# Interface mutations in a minibinder against a Xanthomonadaceae response regulator

The target is a response regulator from the Xanthomonadaceae, possibly a single domain of the full protein.

Target sequence: MKAQLLFVDDEEALRSLMAEALADHGYEVTTAPNGREALLLLRSKRRFVIVITDFSMPEGVSGLDVIMEATRAQPEARLVVASGLSRSQLPPFPPAVTFVPKPYRLEQLVAAIEHGVPRDPHGIAPSGR

Starting minibinder, 63 residues: PSEEERRRQEEAFYELVREKRAAGLPVTAEDVLNLVQRYPSAGPFFAFALRAWREVQEEWRRR

This is the structural model for those sequences.
């Protein structure tokens, strides 16, 4: 069974290309066009091993909201935030959230997925690979 | 973006296609994704590239 990945981004063309590119890397990709739909998926019976979200999304539900809900509802998922904002411009996130700066190449995103810090429910992140 | 800038962007896409064809390789979603992100101005090029890429994929499947 392929690893289940949720990809959240409001840009349709990027979402379409990313879904296809990540599927070529062996993931089962579910997409969400906004934070509201992402929250519905995170709260469902669906189990995701990876959640990737844009930080800056219009219309009410941000990448922070998505990450906070994923932390609660998908406690073993690896969490990745993509942002054009610098790290210093972002609010604090839960431990072990991986940040990928925009613009990024696909290999940078895949490296963040595969070599990022897995979440530890006891609050201590293992060293990355 | 200006008309010249848009034309340069579209030419970059078809240059990628020509290079892949010369090597006997398909144009992948990763190739297109990496190309469009080099041009941070917006939506029209991303939409163009997705449309054009799907046509290129269809031609490749017929080979």

The site is largely helical. Target residues A13, L14, L17, M18, A21 and L106 form a nonpolar surface, bordered by the polar E11, S16, E20 and E107 and by a loop carrying P103, Y104 and R105. The binder meets it with helices 2 and 3.

All structures and binding changes described here are computed, and none is measured. Each variant is compared with the reference, the best design up to that point.

## 1. A47Y

In essence, A47Y reduces predicted binding. Binder A47, on helix 3, only grazes target A13, and the much larger tyrosine does no more. A like-charge approach between binder E30 and target E107 disappears, so the contacts do not explain the loss. The starting design remains the reference.

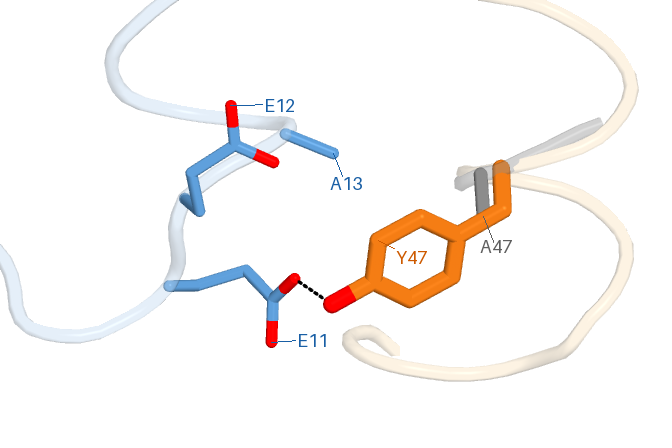
A47Y beside target E11, E12 and A13, with the old side chain in gray, the new in orange and target residues in blue. Each close-up shows one of several predicted models, with close polar atoms joined by dashes; some don't hold up in repeat predictions, and the text doesn't count them.

## 2. L33G

The predicted outcome of L33G is a greatly destabilized complex. Binder L33 projects from helix 2 against target L14, L17, M18 and L106, and with glycine there the binder cannot be placed reliably. Glycine probably empties the hydrophobic centre of the interface and may loosen the helix. L33 is kept.

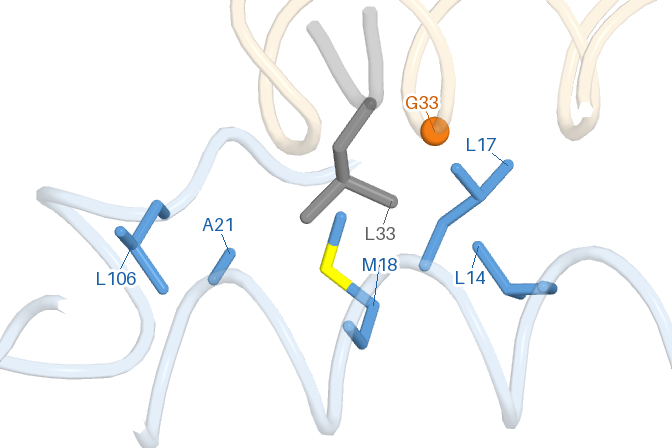
L33G with target L14, L17, M18, A21 and L106.

## 3. E30L/Q37F

For E30L/Q37F, the computed result against the reference is a large loss. On helix 2, binder E30 rests on target L106, while binder Q37 lies against target Y104 and hydrogen-bonds to its backbone. Phenylalanine's side chain cannot form that bond, but the variant has no dependable pose and neither mutation can be blamed alone. Both are discarded.

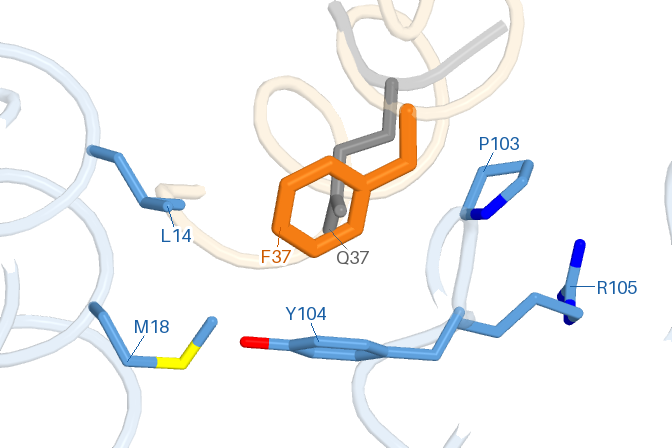
Q37F with target L14, M18, P103, Y104 and R105.

## 4. Q37A

Should the binder carry Q37A, its affinity is expected to fall. Alanine gives up both the packing and the backbone hydrogen bond at target Y104, merely brushing P103, and binder L33 loses target L106. Position 37 appears to need enough length to reach the loop, and glutamine stays.

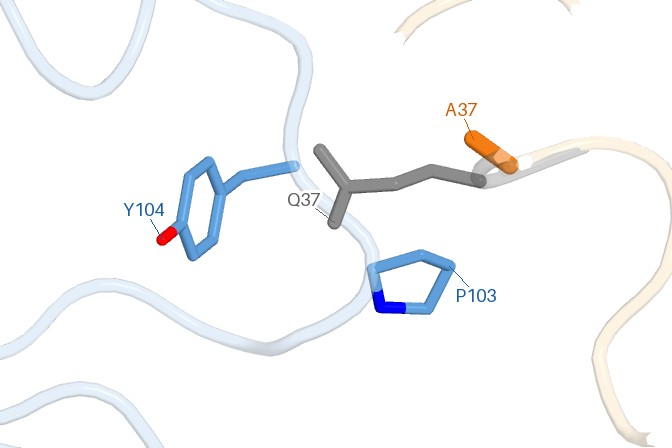
Q37A beside target P103 and Y104.

## 5. W53I

Introducing W53I is predicted to lower binding sharply. Binder W53, on helix 3, covers target L17 and E20, whereas the isoleucine variant yields no trustworthy complex. A short, branched side chain probably cannot replace the reach and flat face of an aromatic ring. The reference stands.

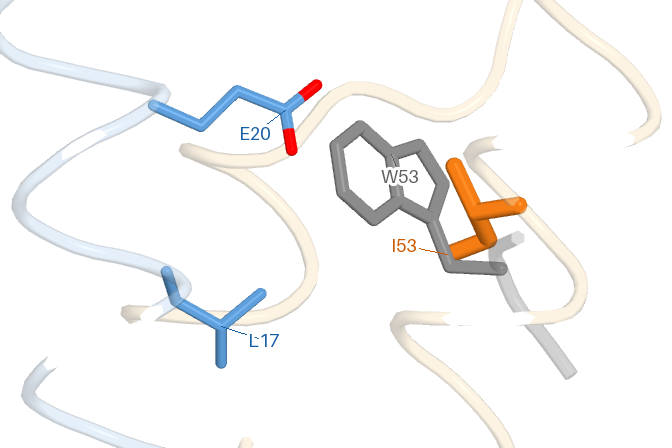
W53I with target L17 and E20.

## 6. A29V

If A29V is made, the reference remains the better predicted binder. Binder A29, on helix 2, sits against target E20 and A21. Valine adds target L17, and binder F46 gains target L14, but binder W53 loses L17 and binder L33 loses target L106. The added bulk seems to displace more useful packing nearby.

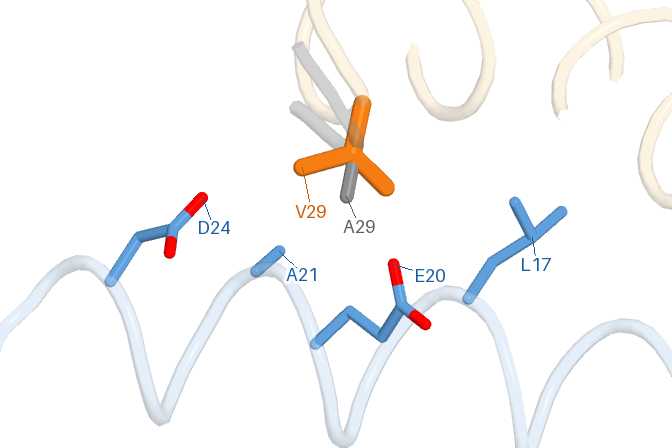
A29V with target L17, E20, A21 and D24.

## 7. Q57N

Q57N essentially leaves predicted binding as it was. Binder Q57, on helix 3, only skims target E20, and the shorter asparagine makes no lasting contact. There is apparently little to lose here in this reference, which keeps glutamine.

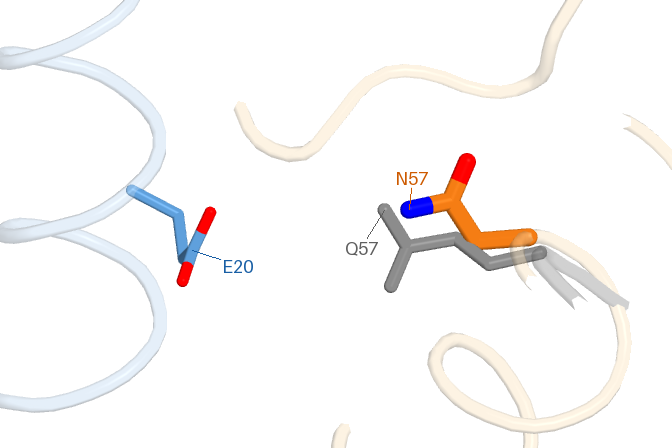
Q57N near target E20.

## 8. V36T/R54M

The modelled outcome of V36T/R54M is a much less stable complex. Binder V36 (helix 2) lightly touches target L17, as binder R54 (helix 3) does target S16, yet the variant cannot be positioned with confidence. A hydroxyl beside the nonpolar patch, or the loss of positive charge near an acidic edge, could matter, but these faint contacts do not settle the cause. Neither mutation is retained.

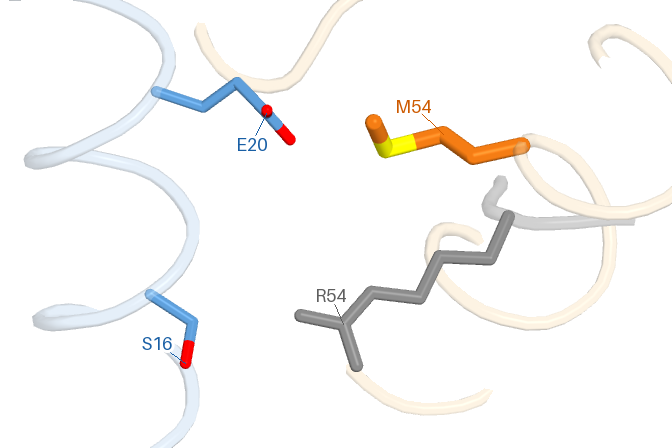
R54M, laid onto the reference pose, with target S16 and E20.

## 9. E30T

For E30T, the predicted result relative to the reference is a loss. Threonine keeps the contact with target L106 and removes the like charge near target E107, which now hydrogen-bonds to binder N34. Binder F46 also gains target L14, but binder L33 loses target L17. That central packing may outweigh the apparent gains, and E30 stays.

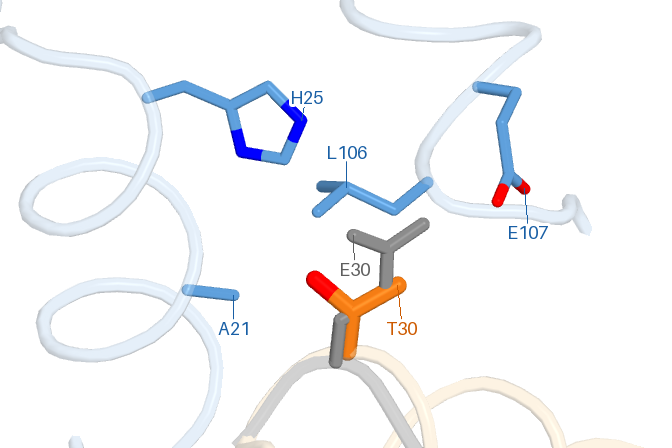
E30T with target A21, H25, L106 and E107.

## 10. F46L

Should the binder carry F46L, its affinity is predicted to rise. On helix 3, phenylalanine lies against target E11 alone, whereas leucine also engages A13 and L14. The smaller aliphatic side chain seems to fit this end of the nonpolar patch better, even though binder L33 loses target L106. The variant becomes the reference.

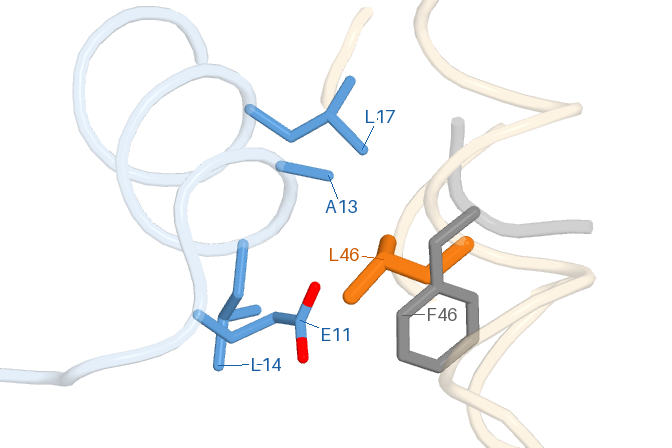
F46L with target E11, A13, L14 and L17.

## 11. Q9R/L50A

Introducing Q9R/L50A raises computed binding. Binder position 9, on helix 1, has no persistent target contact before or after. On helix 3, A50 keeps leucine's contacts with target A13 and L17 but releases S16, and binder A29 gains L17. A smaller residue may let the helices settle closer, while arginine might complement the acidic site from a distance. Their contributions are not separated, and both enter the reference.

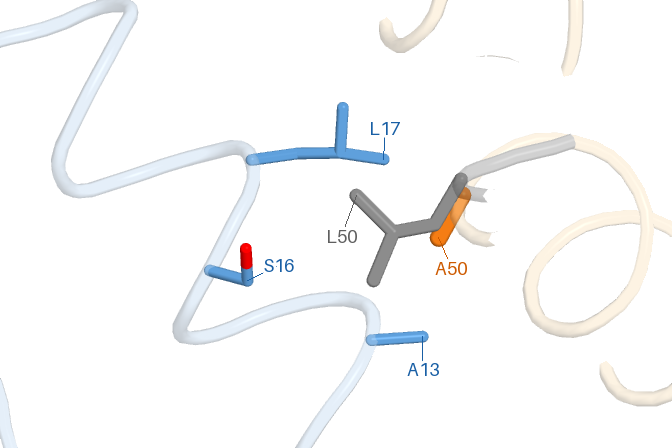
L50A with target A13, S16 and L17.

## 12. L33Y

If L33Y is made, the reference is still expected to bind better. Binder L33 now rests on target L17 and M18. Tyrosine keeps M18, reaches target L14, Y104 and R105, and hydrogen-bonds to the Y104 backbone, but leaves L17. Wider contact apparently does not compensate for leucine's fit at the centre of the patch.

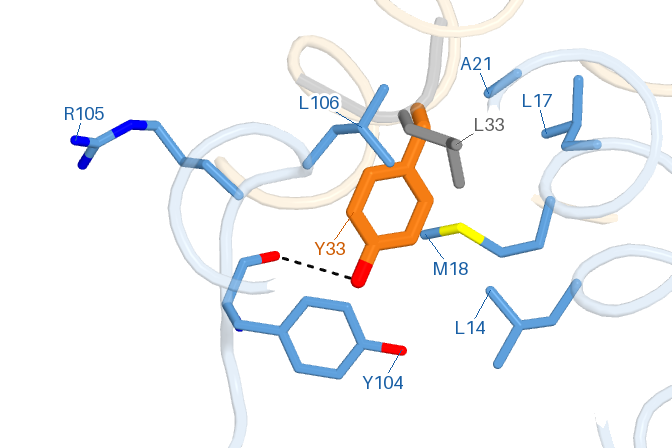
L33Y with target L14, L17, M18, Y104 and R105.

## 13. A29M

In essence, A29M cuts predicted binding severely. Binder A29 nestles among target L17, E20 and A21, and methionine leaves the bound arrangement uncertain. As with valine, the likely problem is too little room between the helices. Alanine is retained.

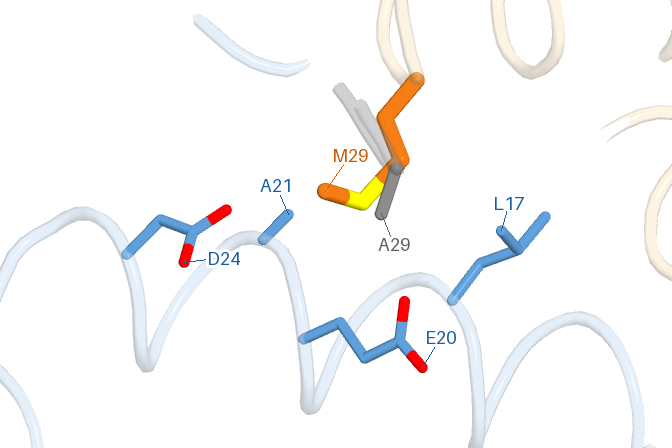
A29M with target L17, E20, A21 and D24.

## 14. A29F/N34D

The predicted outcome of A29F/N34D is a strongly destabilized complex, for which no reliable pose emerges. Phenylalanine probably overfills the space around binder A29. Binder N34, on helix 2, lies against target R105 and hydrogen-bonds to the L106 backbone, and aspartate would add negative charge near target E107. The earlier variants at position 29 make crowding plausible, but the effect of N34D alone is unknown. Neither is kept.

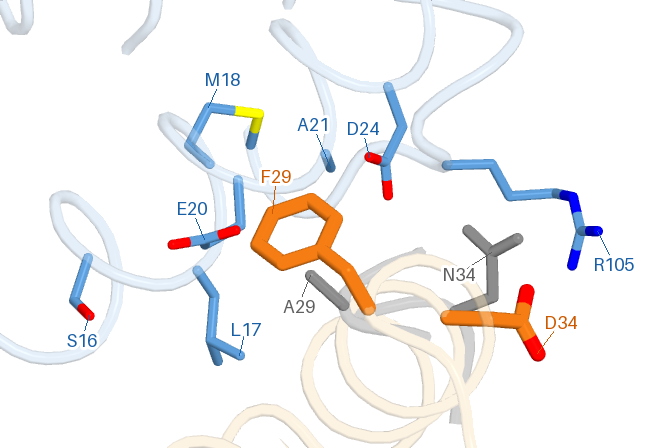
A29F/N34D, laid onto the reference pose, with target L17, E20, A21 and R105.

## 15. Q37M

For Q37M, the computed comparison with the reference is a draw. In this reference, binder Q37 leans on target Y104 without its original hydrogen bond, and methionine preserves that packing, while binder E30 again approaches target E107. A flexible side chain of similar length appears sufficient. Glutamine stays.

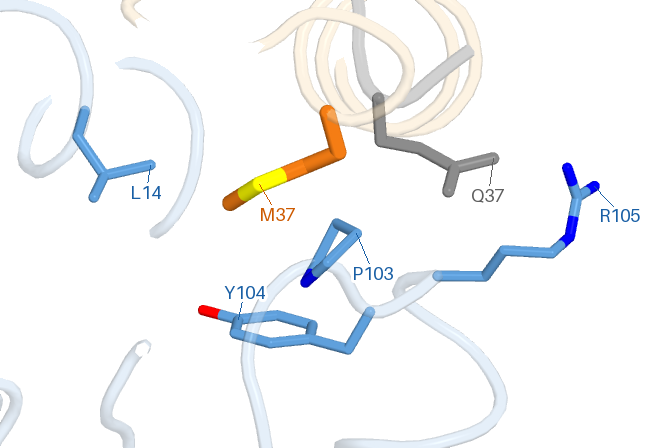
Q37M with target L14, P103, Y104 and R105.

## 16. A50G

Should the binder carry A50G, its predicted affinity holds about steady. Alanine's packing against target A13 and L17 fades to a light touch, suggesting that its methyl group contributes little. The reference keeps A50.

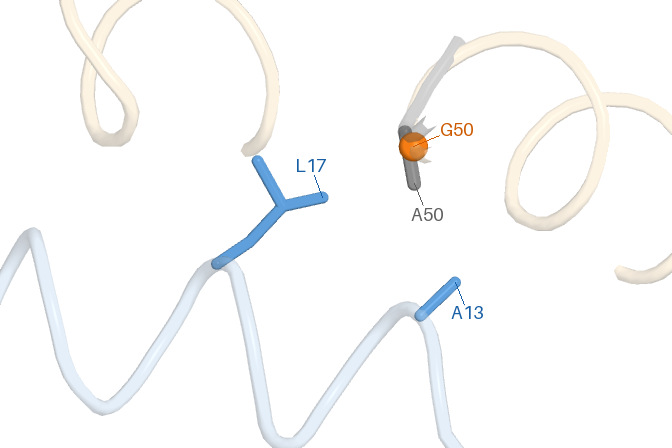
A50G beside target A13 and L17.

## 17. W53Y

Introducing W53Y is predicted to raise binding. Tyrosine preserves tryptophan's packing on target L17 and E20 and adds a hydrogen bond to E20, as does binder Q57. A phenol seems well suited to this boundary, with its ring covering nonpolar surface and its hydroxyl pairing with the carboxylate. The mutation joins the reference.

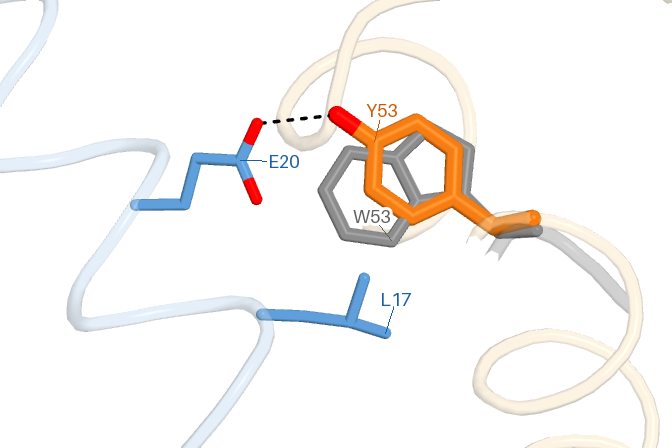
W53Y with target L17 and E20.

## 18. E30M

If E30M is made, the reference remains by far the better predicted binder. Binder E30 now hydrogen-bonds to target H25, besides resting on L106 near E107. Methionine retains only the L106 contact. The lost bond may contribute, although threonine also fares worse in a reference lacking it. Glutamate's benefits appear to exceed any repulsion from E107.

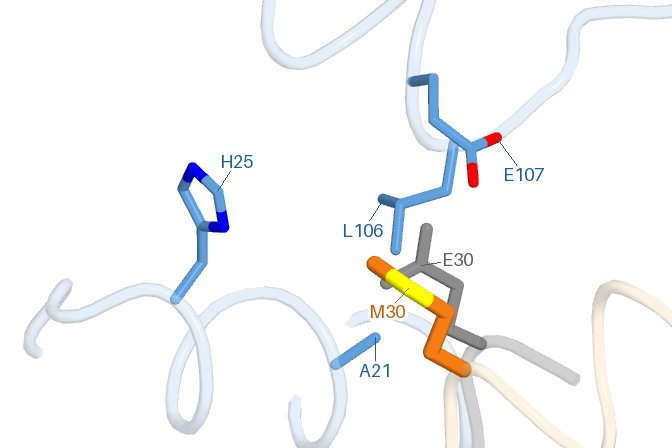
E30M with target A21, H25, L106 and E107.

## 19. R38F

R38F essentially leaves modelled binding unchanged. Binder R38, on helix 2, has no stable target contact, whereas phenylalanine lies against target P103, Y104 and R105. The contacts do not explain why this added packing brings no benefit. Arginine is kept.

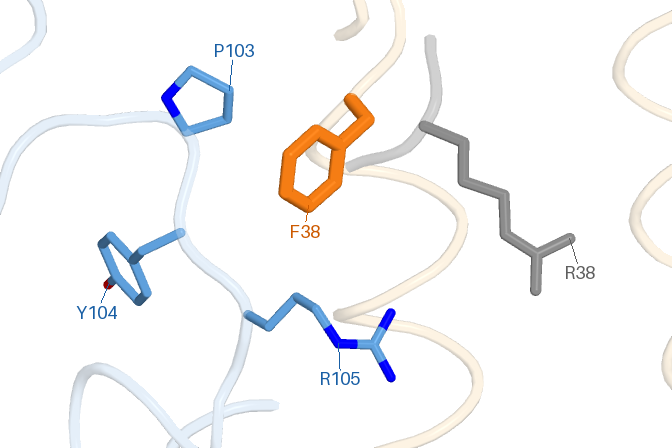
R38F with target P103, Y104 and R105.

## The resulting design and the preferences of the site

The best design carries Q9R/F46L/L50A/W53Y. It is predicted to bind far better than the starting design, and its interface is modelled with confidence.

Final sequence: PSEEERRRREEAFYELVREKRAAGLPVTAEDVLNLVQRYPSAGPFLAFAARAYREVQEEWRRR

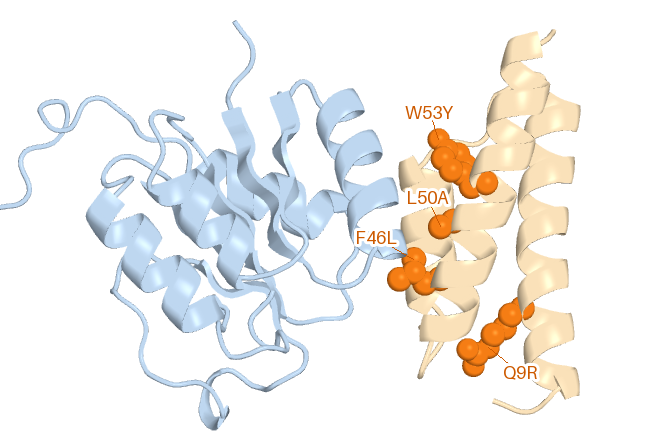
The whole final complex, with the target in pale blue, the binder in pale orange and the side chains changed by Q9R/F46L/L50A/W53Y as orange spheres.

The predictions favor a closely fitted nonpolar core around target L17, supplied by binder A29, V32, L33, A50 and Y53. Position 29 is best kept small, and leucine is preferred to glycine or tyrosine at 33. Leucine at 46 extends the packing over target A13 and L14. Alanine and glycine serve about equally at 50, although the gain from shrinking that residue is seen only together with Q9R. Position 53 favors an aromatic ring, ideally one that can hydrogen-bond to target E20.

Around this core, the favored design has hydrogen bonds from binder E30, N34, R54 and Q57 to target H25, the L106 backbone, S16 and E20, respectively, although N34 and R54 are never changed alone. A long, flexible side chain suits binder position 37. The predictions argue against enlarging A29, placing tyrosine at 47, truncating L33 or Q37, or replacing E30 merely to relieve its like-charge pairing. Overall, they favor preserving the fit around target L17 over adding contacts with the neighboring loop.